# Fitting a minibinder to a DUF2795 protein

The target, a DUF2795 domain-containing protein from Halobacteriales: MRITETRQLFTESCEYPTDAATVADRVGDVEIEAPTGDTTTVETVLARSNVGTYESADDVYTALMGNLDDSFIGLKYYDDRGDNQPHPHRNWH

The starting design, a 63-residue minibinder: SDIIRIFKIIAENPGTSKEIIYIALREVLRELKKNEKEGIYSKEEVEELKDIAIKFFEILESN

In silico complex, binder last:
């Protein structure tokens, strides 16, 4: 499933408000695909979130997008170290 | 905010390279994580960041 398709998944699969355990039980094993073709699961990404409860599908989707790993999203060329690498003209975390 | 305006300009420019789109996408997603921890964006700004990220994902997936 593409990341852009997951908003509808969260809308259709859960009743709101809900909690992280319920979302993980219902859709946590759903695979999501990076533009590079790499895959992860909904539960792997949401496990990184500080949010334990969700008021709507949009809140789940926001948590999903905010917890995607940089190395999962990155270009092969830019992923040689995976994190916290300083850029000469731009610092990024 | 100024950073969201920059992302919108990138999203609206059809000549932007995929390397720049990738970098911008990672930065948008980092802003969403930062907001989760710190609550720095309004609801409207969060929706704008999500819309921009969706646009970037669509561009990268359209090969």
């Amino acid at each position: 499933m593409r990341i852009t398709e997951t908003r509808q998944l969260f809308t259709e699969s859960c009743e709101y408000p809900t909690d992280a355990a319920t979302v993980a039980d219902r859709v946590g094993d759903v695979e999501i695909e990076a533009p590079t073709g790499d895959t992860t699961t909904v539960e792997t990404v949401l496990a990184r979130s500080n949010v334990g409860t969700y008021e709507s599908a949009d809140d789940v989707y926001t948590a999903l997008m905010g917890n995607l790993d940089d190395s999962f999203i990155g270009l092969k060329y830019y992923d040689d170290r995976g994190d916290n690498q300083p850029h000469p003209h731009r610092n990024w975390h | 905010s100024d950073i969201i305006r920059i992302f919108k300009i990138i999203a609206e420019n059809p000549g932007t390279s995929k390397e720049i789109i990738y970098i911008a996408l990672r930065e948008v997603l980092r802003e969403l994580k930062k907001n989760e921890k710190e609550g720095i964006y309004s609801k409207e700004e969060v929706e704008e960041l999500k819309d921009i990220a969706i646009k970037f994902f669509e561009i990268l997936e359209s090969n």

The binder laid its second and third helices across a largely helical site. The target offered a hydrophobic patch around Ile3, Pro35, Met65 and Ile73, flanked by Arg7, Asp58 and Tyr61 on one side and Asp70 and the Gly74–Leu75 loop on another.

Every structure and change in binding here was computed, and none was measured. Each round edited the best design so far, called the baseline, and only improvements were carried forward.

## Along helices 2 and 3

Round 1 tried E36I+I54H, which was predicted to bind about as well as the baseline. Binder Glu36 had hydrogen-bonded to target Ser49, Asn50 and Asn67, whereas isoleucine simply rested against Gly66. Binder His54 kept isoleucine's contact with target Tyr61, added a hydrogen bond to it and reached Thr4, so gain may have offset loss.

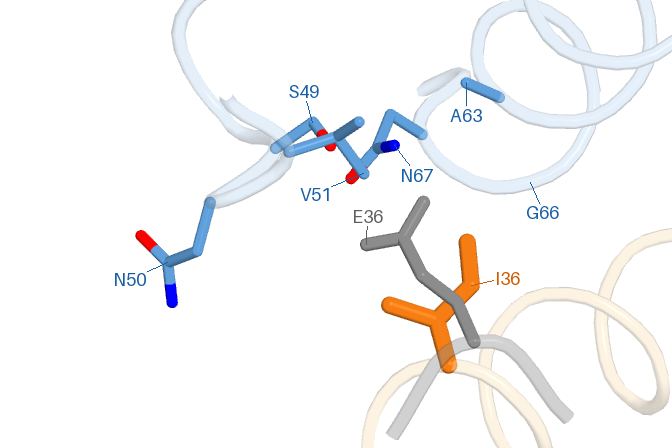
E36I near target Ser49, Asn50, Gly66 and Asn67, with the old side chain gray, the new one orange and target residues blue. Dashes in these pictures mark polar contacts in a single prediction; the text counts only contacts that most of the models share.

In round 2, after R26L+A53P, predicted binding was weaker. Both new side chains packed more closely, binder Leu26 on target Ile73 and binder Pro53 on target Met65. However, proline lacks the backbone NH that a helix needs, and may have strained helix 3.

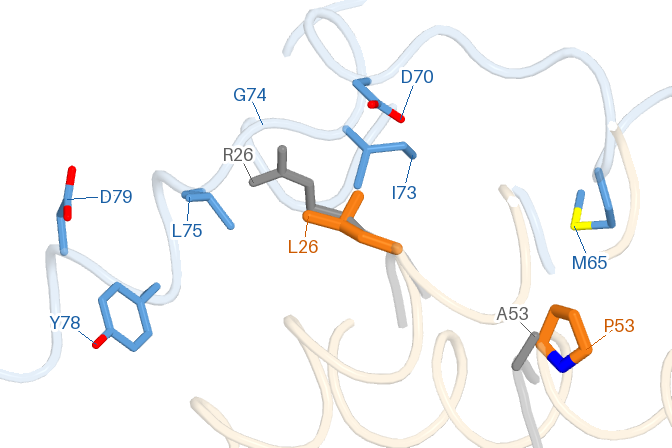
R26L+A53P beside target Met65, Asp70 and Ile73.

Round 3's I40V gave a complex modelled to be about as tight as the baseline. Neither side chain at this binder loop position made lasting contact with the target.

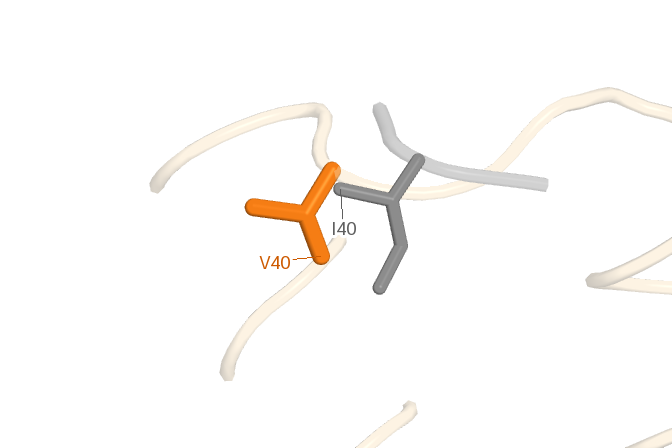
I40V, with no target residue near enough to draw.

The L29N+L60M+E61Q variant of round 4 looked like a worse binder in the prediction. The pose shifted, and binder Gln61 lacked glutamate's salt bridge to target Arg2, while Met60 left target Pro35 for Ile73 and Leu75. Binder Leu29 had covered target Met65 and Leu68, but polar asparagine met only Gly66, one plausible cost among several.

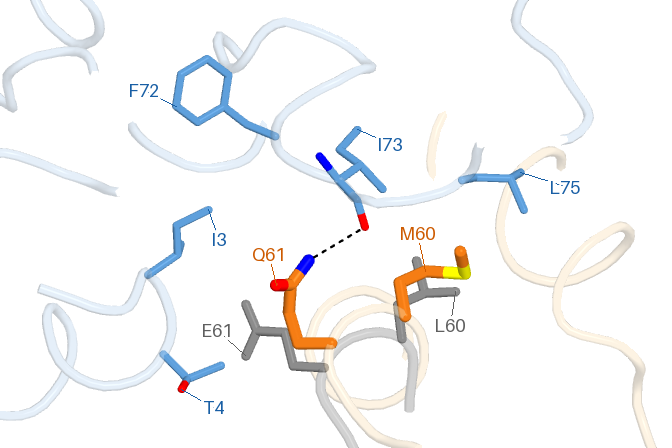
E61Q+L60M near target Ile3, Thr4, Ile73 and Leu75, with the old binder overlaid on the new pose.

## Around target Asp58 and the edges of the site

Round 5 brought E47R, a better predicted binder than the baseline. Binder Glu47, on helix 3, had paired with target Arg7 but sat close to the like-charged Asp58. Arginine formed a salt bridge with target Asp59 in a shifted pose, suggesting that this acidic stretch preferred a positive partner. E47R joined the baseline.

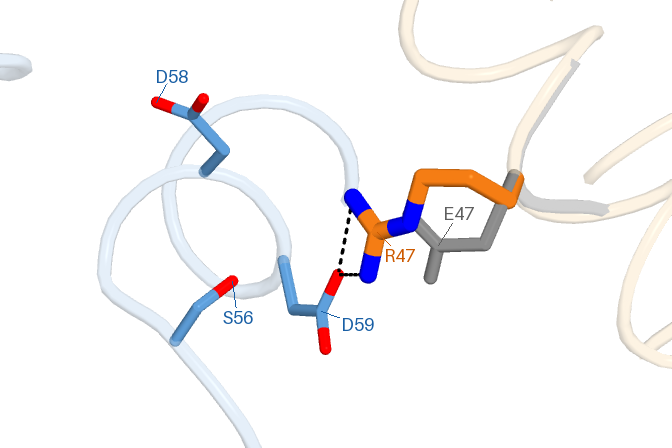
E47R beside target Asp58 and Asp59, with the old binder overlaid on the new pose.

In round 6, K33T+R47G was predicted to be a far weaker binder. Binder Gly47 gave up the new salt bridge, and glycine also tends to destabilize helices. Binder Lys33 had hydrogen-bonded to target Asn67 and the Arg48 backbone, while the shorter threonine bonded only to the Gly66 backbone. Either edit could have been responsible.

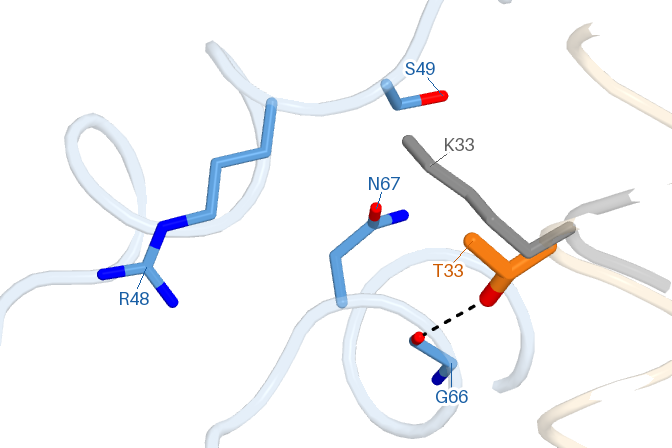
K33T among target Arg48, Ser49, Gly66 and Asn67.

After round 7's E19Q+L60A, computed binding was about the same. Binder Glu19 had only grazed target Asp80, and glutamine settled against Tyr78. Binder Leu60 had no stable contact in this baseline, so shortening it probably cost little.

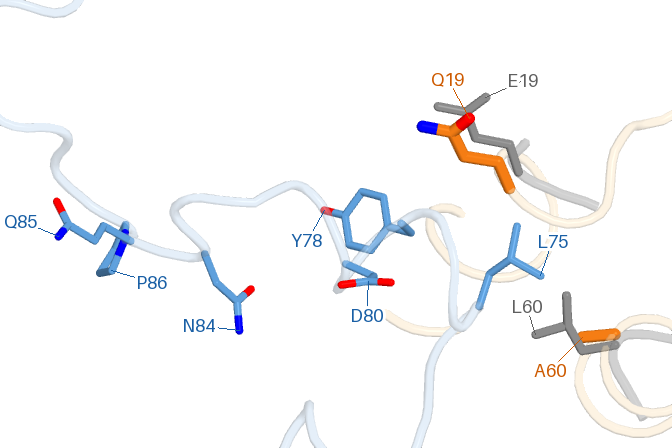
E19Q+L60A with target Leu75, Tyr78 and Asp80.

Round 8 combined I20V+I54K+E61R, and the complex was predicted to be far less tight, with no reliable pose. Binder Ile20 had been off the interface, Ile54 against target Asp58, Tyr61 and Thr62, and Glu61 against target Thr4. New positive charges near the target's Arg2 and Arg7 might have been repelled, though no edit was tested alone.

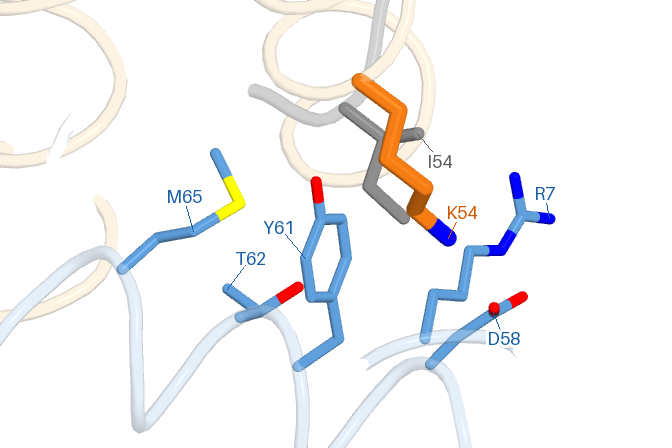
I54K near target Arg7, Asp58, Tyr61 and Thr62.

The E19D+I54V+F57L variant of round 9 looked neither better nor worse in the model. Binder Asp19 made no lasting contact, and Val54 retained only target Tyr61. Binder Leu57 kept phenylalanine's contacts with target Ile3 and Thr4 but exchanged Met65 and Ile73 for Pro35. As the pose shifted, binder Leu25 and Leu29 covered target Ile73, perhaps compensating.

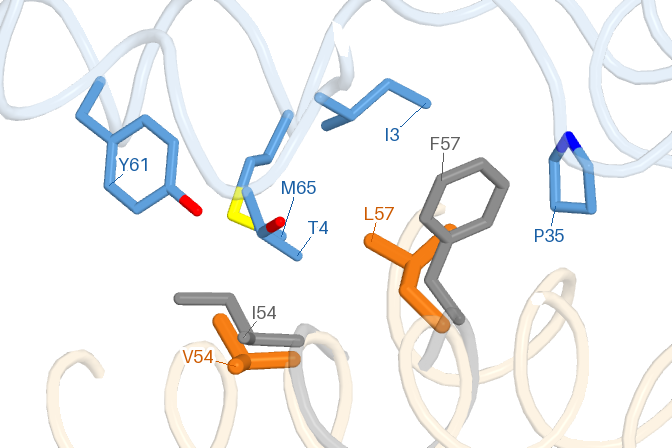
F57L+I54V against target Ile3, Thr4, Pro35 and Tyr61, with the old binder overlaid on the new pose.

Round 10's K18R+K50H was a better predicted binder than the baseline. Binder position 18 stayed clear of the target. At binder position 50, histidine traded lysine's salt bridge to target Asp59 for packing on Asp58 and Tyr61 and a hydrogen bond to Thr62. The pose moved, bringing binder Leu29 onto target Leu68 and Ile73, and Leu32 onto Thr62. The compact polar ring was the likelier cause, but was not isolated. Both edits were kept.

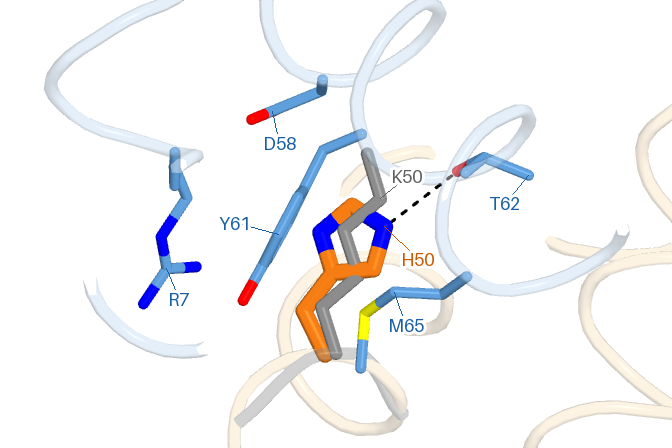
K50H beside target Asp58, Tyr61 and Thr62, with the old binder overlaid on the new pose.

## Target Pro35 and the loop from Gly74

In round 11, L25V+L60H was predicted to bind far more weakly, and no dependable pose emerged. Binder Leu25 had brushed target Ile73, and Leu60 now lay on target Pro35. Valine suits helices less than leucine and histidine is more polar, so either might have disturbed the packing.

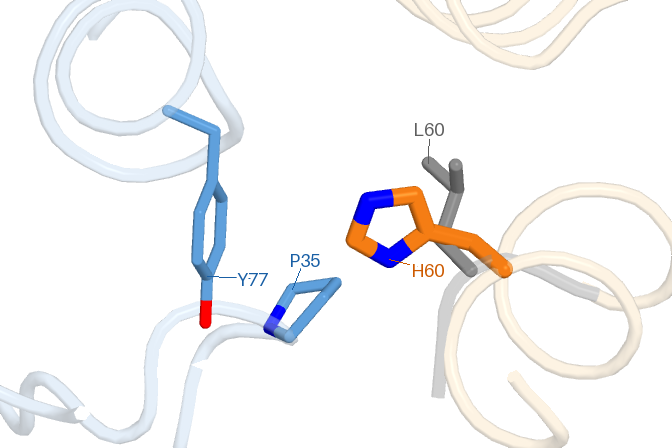
L60H near target Pro35 and Tyr77, with the variant overlaid on the earlier pose.

After Y22L in round 12, predicted binding was weaker. Binder Tyr22, on helix 2, had lain against target Ile73 and Gly74, which leucine scarcely reached. The smaller side chain probably left this surface poorly covered, and the distant salt bridge from binder Asp51 to target Arg7 also disappeared.

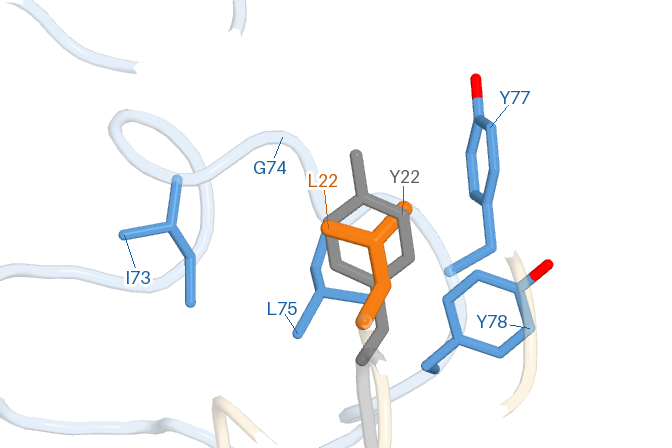
Y22L facing target Ile73, Gly74 and Leu75.

Round 13 tried Y22F, and the modelled complex was far less tight. Phenylalanine left target Ile73 and packed on Gly74, Leu75 and Tyr78, while salt bridges from binder Arg26 to target Asp70 and binder Asp51 to target Arg7 were lost. Tyrosine's hydroxyl may have helped position the ring, though the contacts did not fully explain so large a drop.

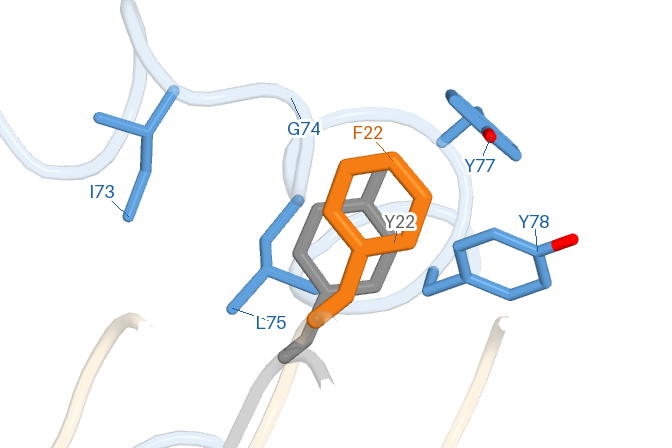
Y22F with target Ile73, Gly74, Leu75 and Tyr78.

Round 14's N13A+E19R+Y22L looked about level with the baseline in the prediction. Binder position 13 stayed off the interface, Leu22 held only target Gly74, and binder position 19 went from packing on target Tyr78 to skimming Asp79. The accompanying edits apparently offset Y22L, possibly through arginine's attraction to that aspartate.

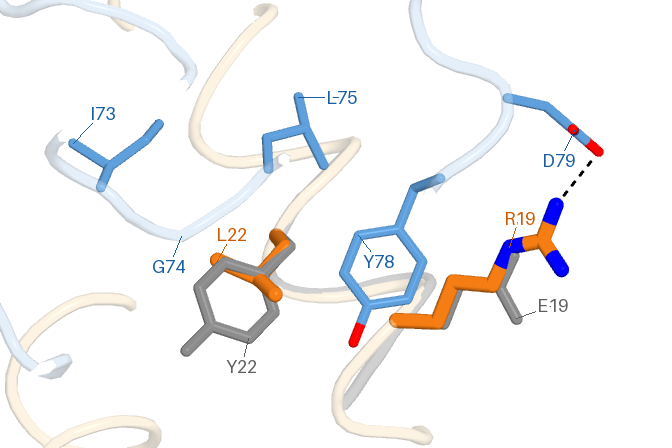
Y22L+E19R near target Gly74, Tyr78 and Asp79, with the old binder overlaid on the new pose.

In round 15, E19W+R47Q+A53Y was a far worse predicted binder, with no trustworthy pose. Binder Glu19 had touched target Tyr78, Arg47 had paired with target Asp58, and Ala53 had sat against target Met65. Losing the positive charge or crowding the interface with large rings could each have accounted for it.

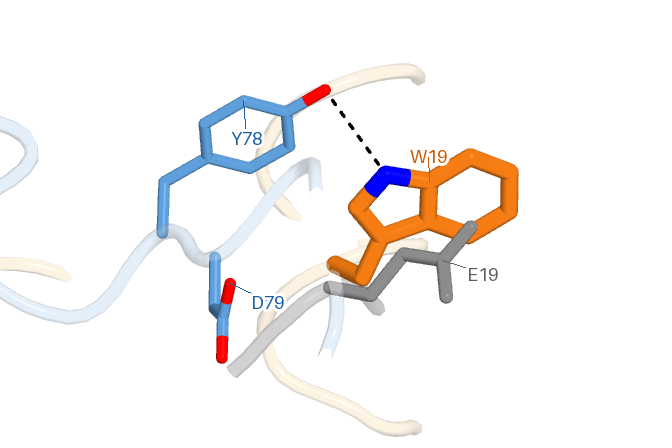
E19W beside target Tyr78 and Asp79.

## The rim of the interface

Round 16's E27M+K34R+N35H, all on helix 2, was predicted to be a stronger binder and became the baseline. None of the old side chains had engaged the target, and of the new ones only binder His35 grazed target Thr62. The contacts did not explain the gain.

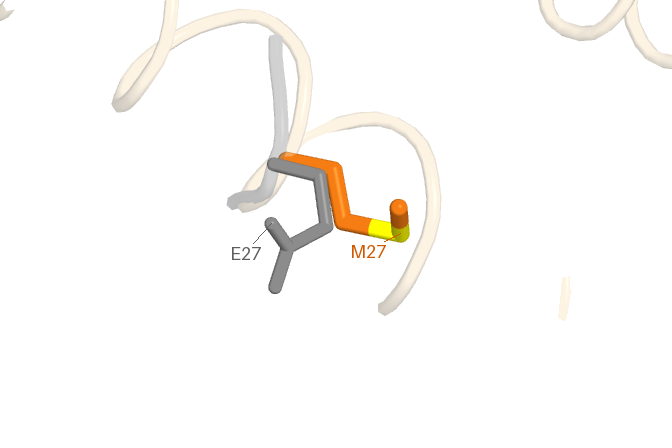
E27M, with no target residue within drawing range.

After R5Y+E19R in round 17, expected binding was about the same. Binder position 5, on helix 1, remained away from the target. Binder Arg19 brushed target Leu75, as glutamate had, and also Tyr78, probably too lightly to matter.

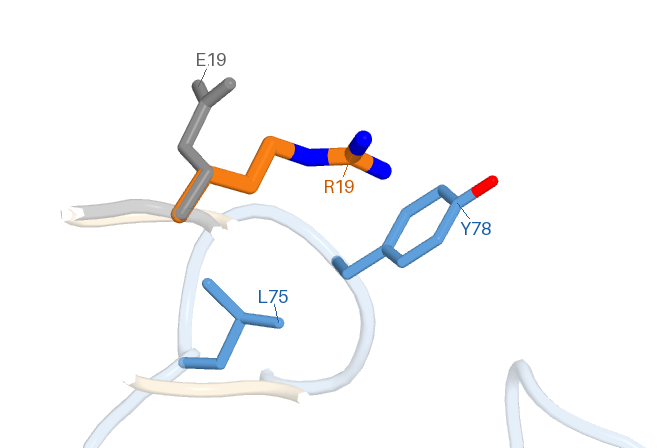
E19R near target Leu75 and Tyr78, with the old binder overlaid on the new pose.

Round 18's D51E+K55R gave a complex computed to be about as tight as the baseline. Binder Glu51 preserved aspartate's salt bridge to target Arg7, suggesting that either acid could reach. Neither residue at binder position 55 engaged the target.

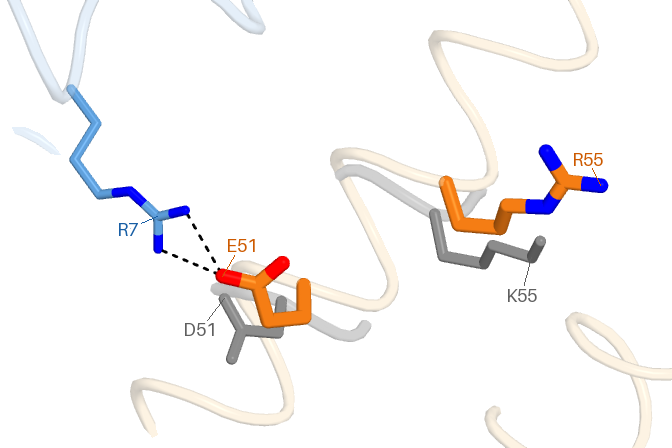
D51E+K55R with target Arg7.

The R5Y+E19R+Y22L variant of round 19 looked neither better nor worse in the model. Binder Tyr5 made no lasting contact, and Arg19 skimmed target Tyr78 and Asp79. Binder Leu22 kept target Gly74 but lost Ile73 and Leu75, the latter now covered by binder Arg26. As in round 14, Y22L was tolerated in a variant that included E19R.

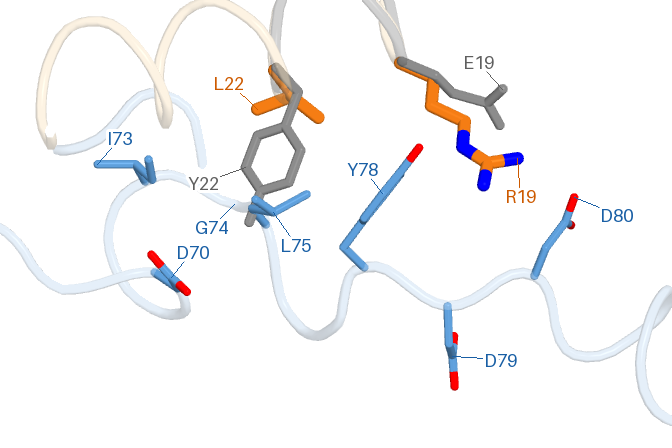
Y22L+E19R along target Ile73, Gly74, Leu75, Tyr78 and Asp79.

## What the target wants

The best design came from round 16. It carried K18R+E27M+K34R+N35H+E47R+K50H and was predicted to bind far better than the start, with a confidently modelled interface.

Its sequence: SDIIRIFKIIAENPGTSREIIYIALRMVLRELKRHEKEGIYSKEEVRELHDIAIKFFEILESN

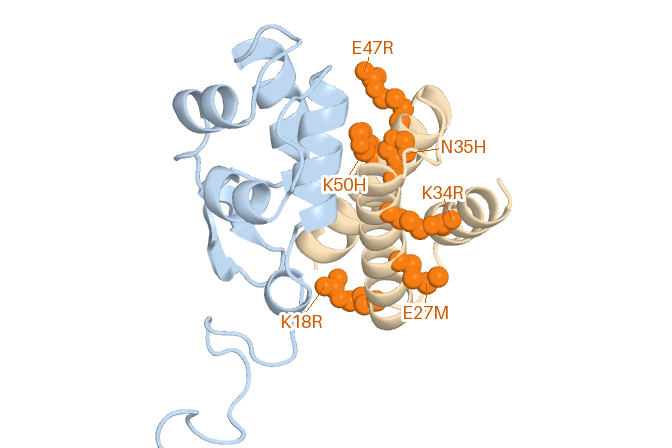
The final complex, with the target pale blue, the binder pale orange and side chains changed from the start as orange spheres.

The predictions favored a hydrophobic center, with binder Leu25, Leu29, Ala53, Ile54, Phe57 and Leu60 covering target Ile3, Pro35, Tyr61, Met65 and Ile73. Combined edits left room for histidine or valine at 54 and leucine at 57. At binder position 22, tyrosine beat both single replacements on the target's Ile73–Leu75 stretch.

Around that center, the models favored matched polar partners: binder Arg47 and His50 facing target Asp58 and Thr62, and an acid at binder position 51 facing target Arg7. The best design also retained binder Lys33 and Glu36 at target Asn67, binder Arg26 and Arg30 at target Asp70, and binder Glu61 at target Arg2, though none was tested alone.

The predictions argued most directly against glutamate at binder position 47 and a lone swap of Tyr22 to leucine or phenylalanine. More tentatively, since these came in combinations, they discouraged an uncharged residue at 47, proline or a large ring at 53, polar replacements at 29 or 60, shorter side chains at 25 or 33, and positive charges at 54 and 61.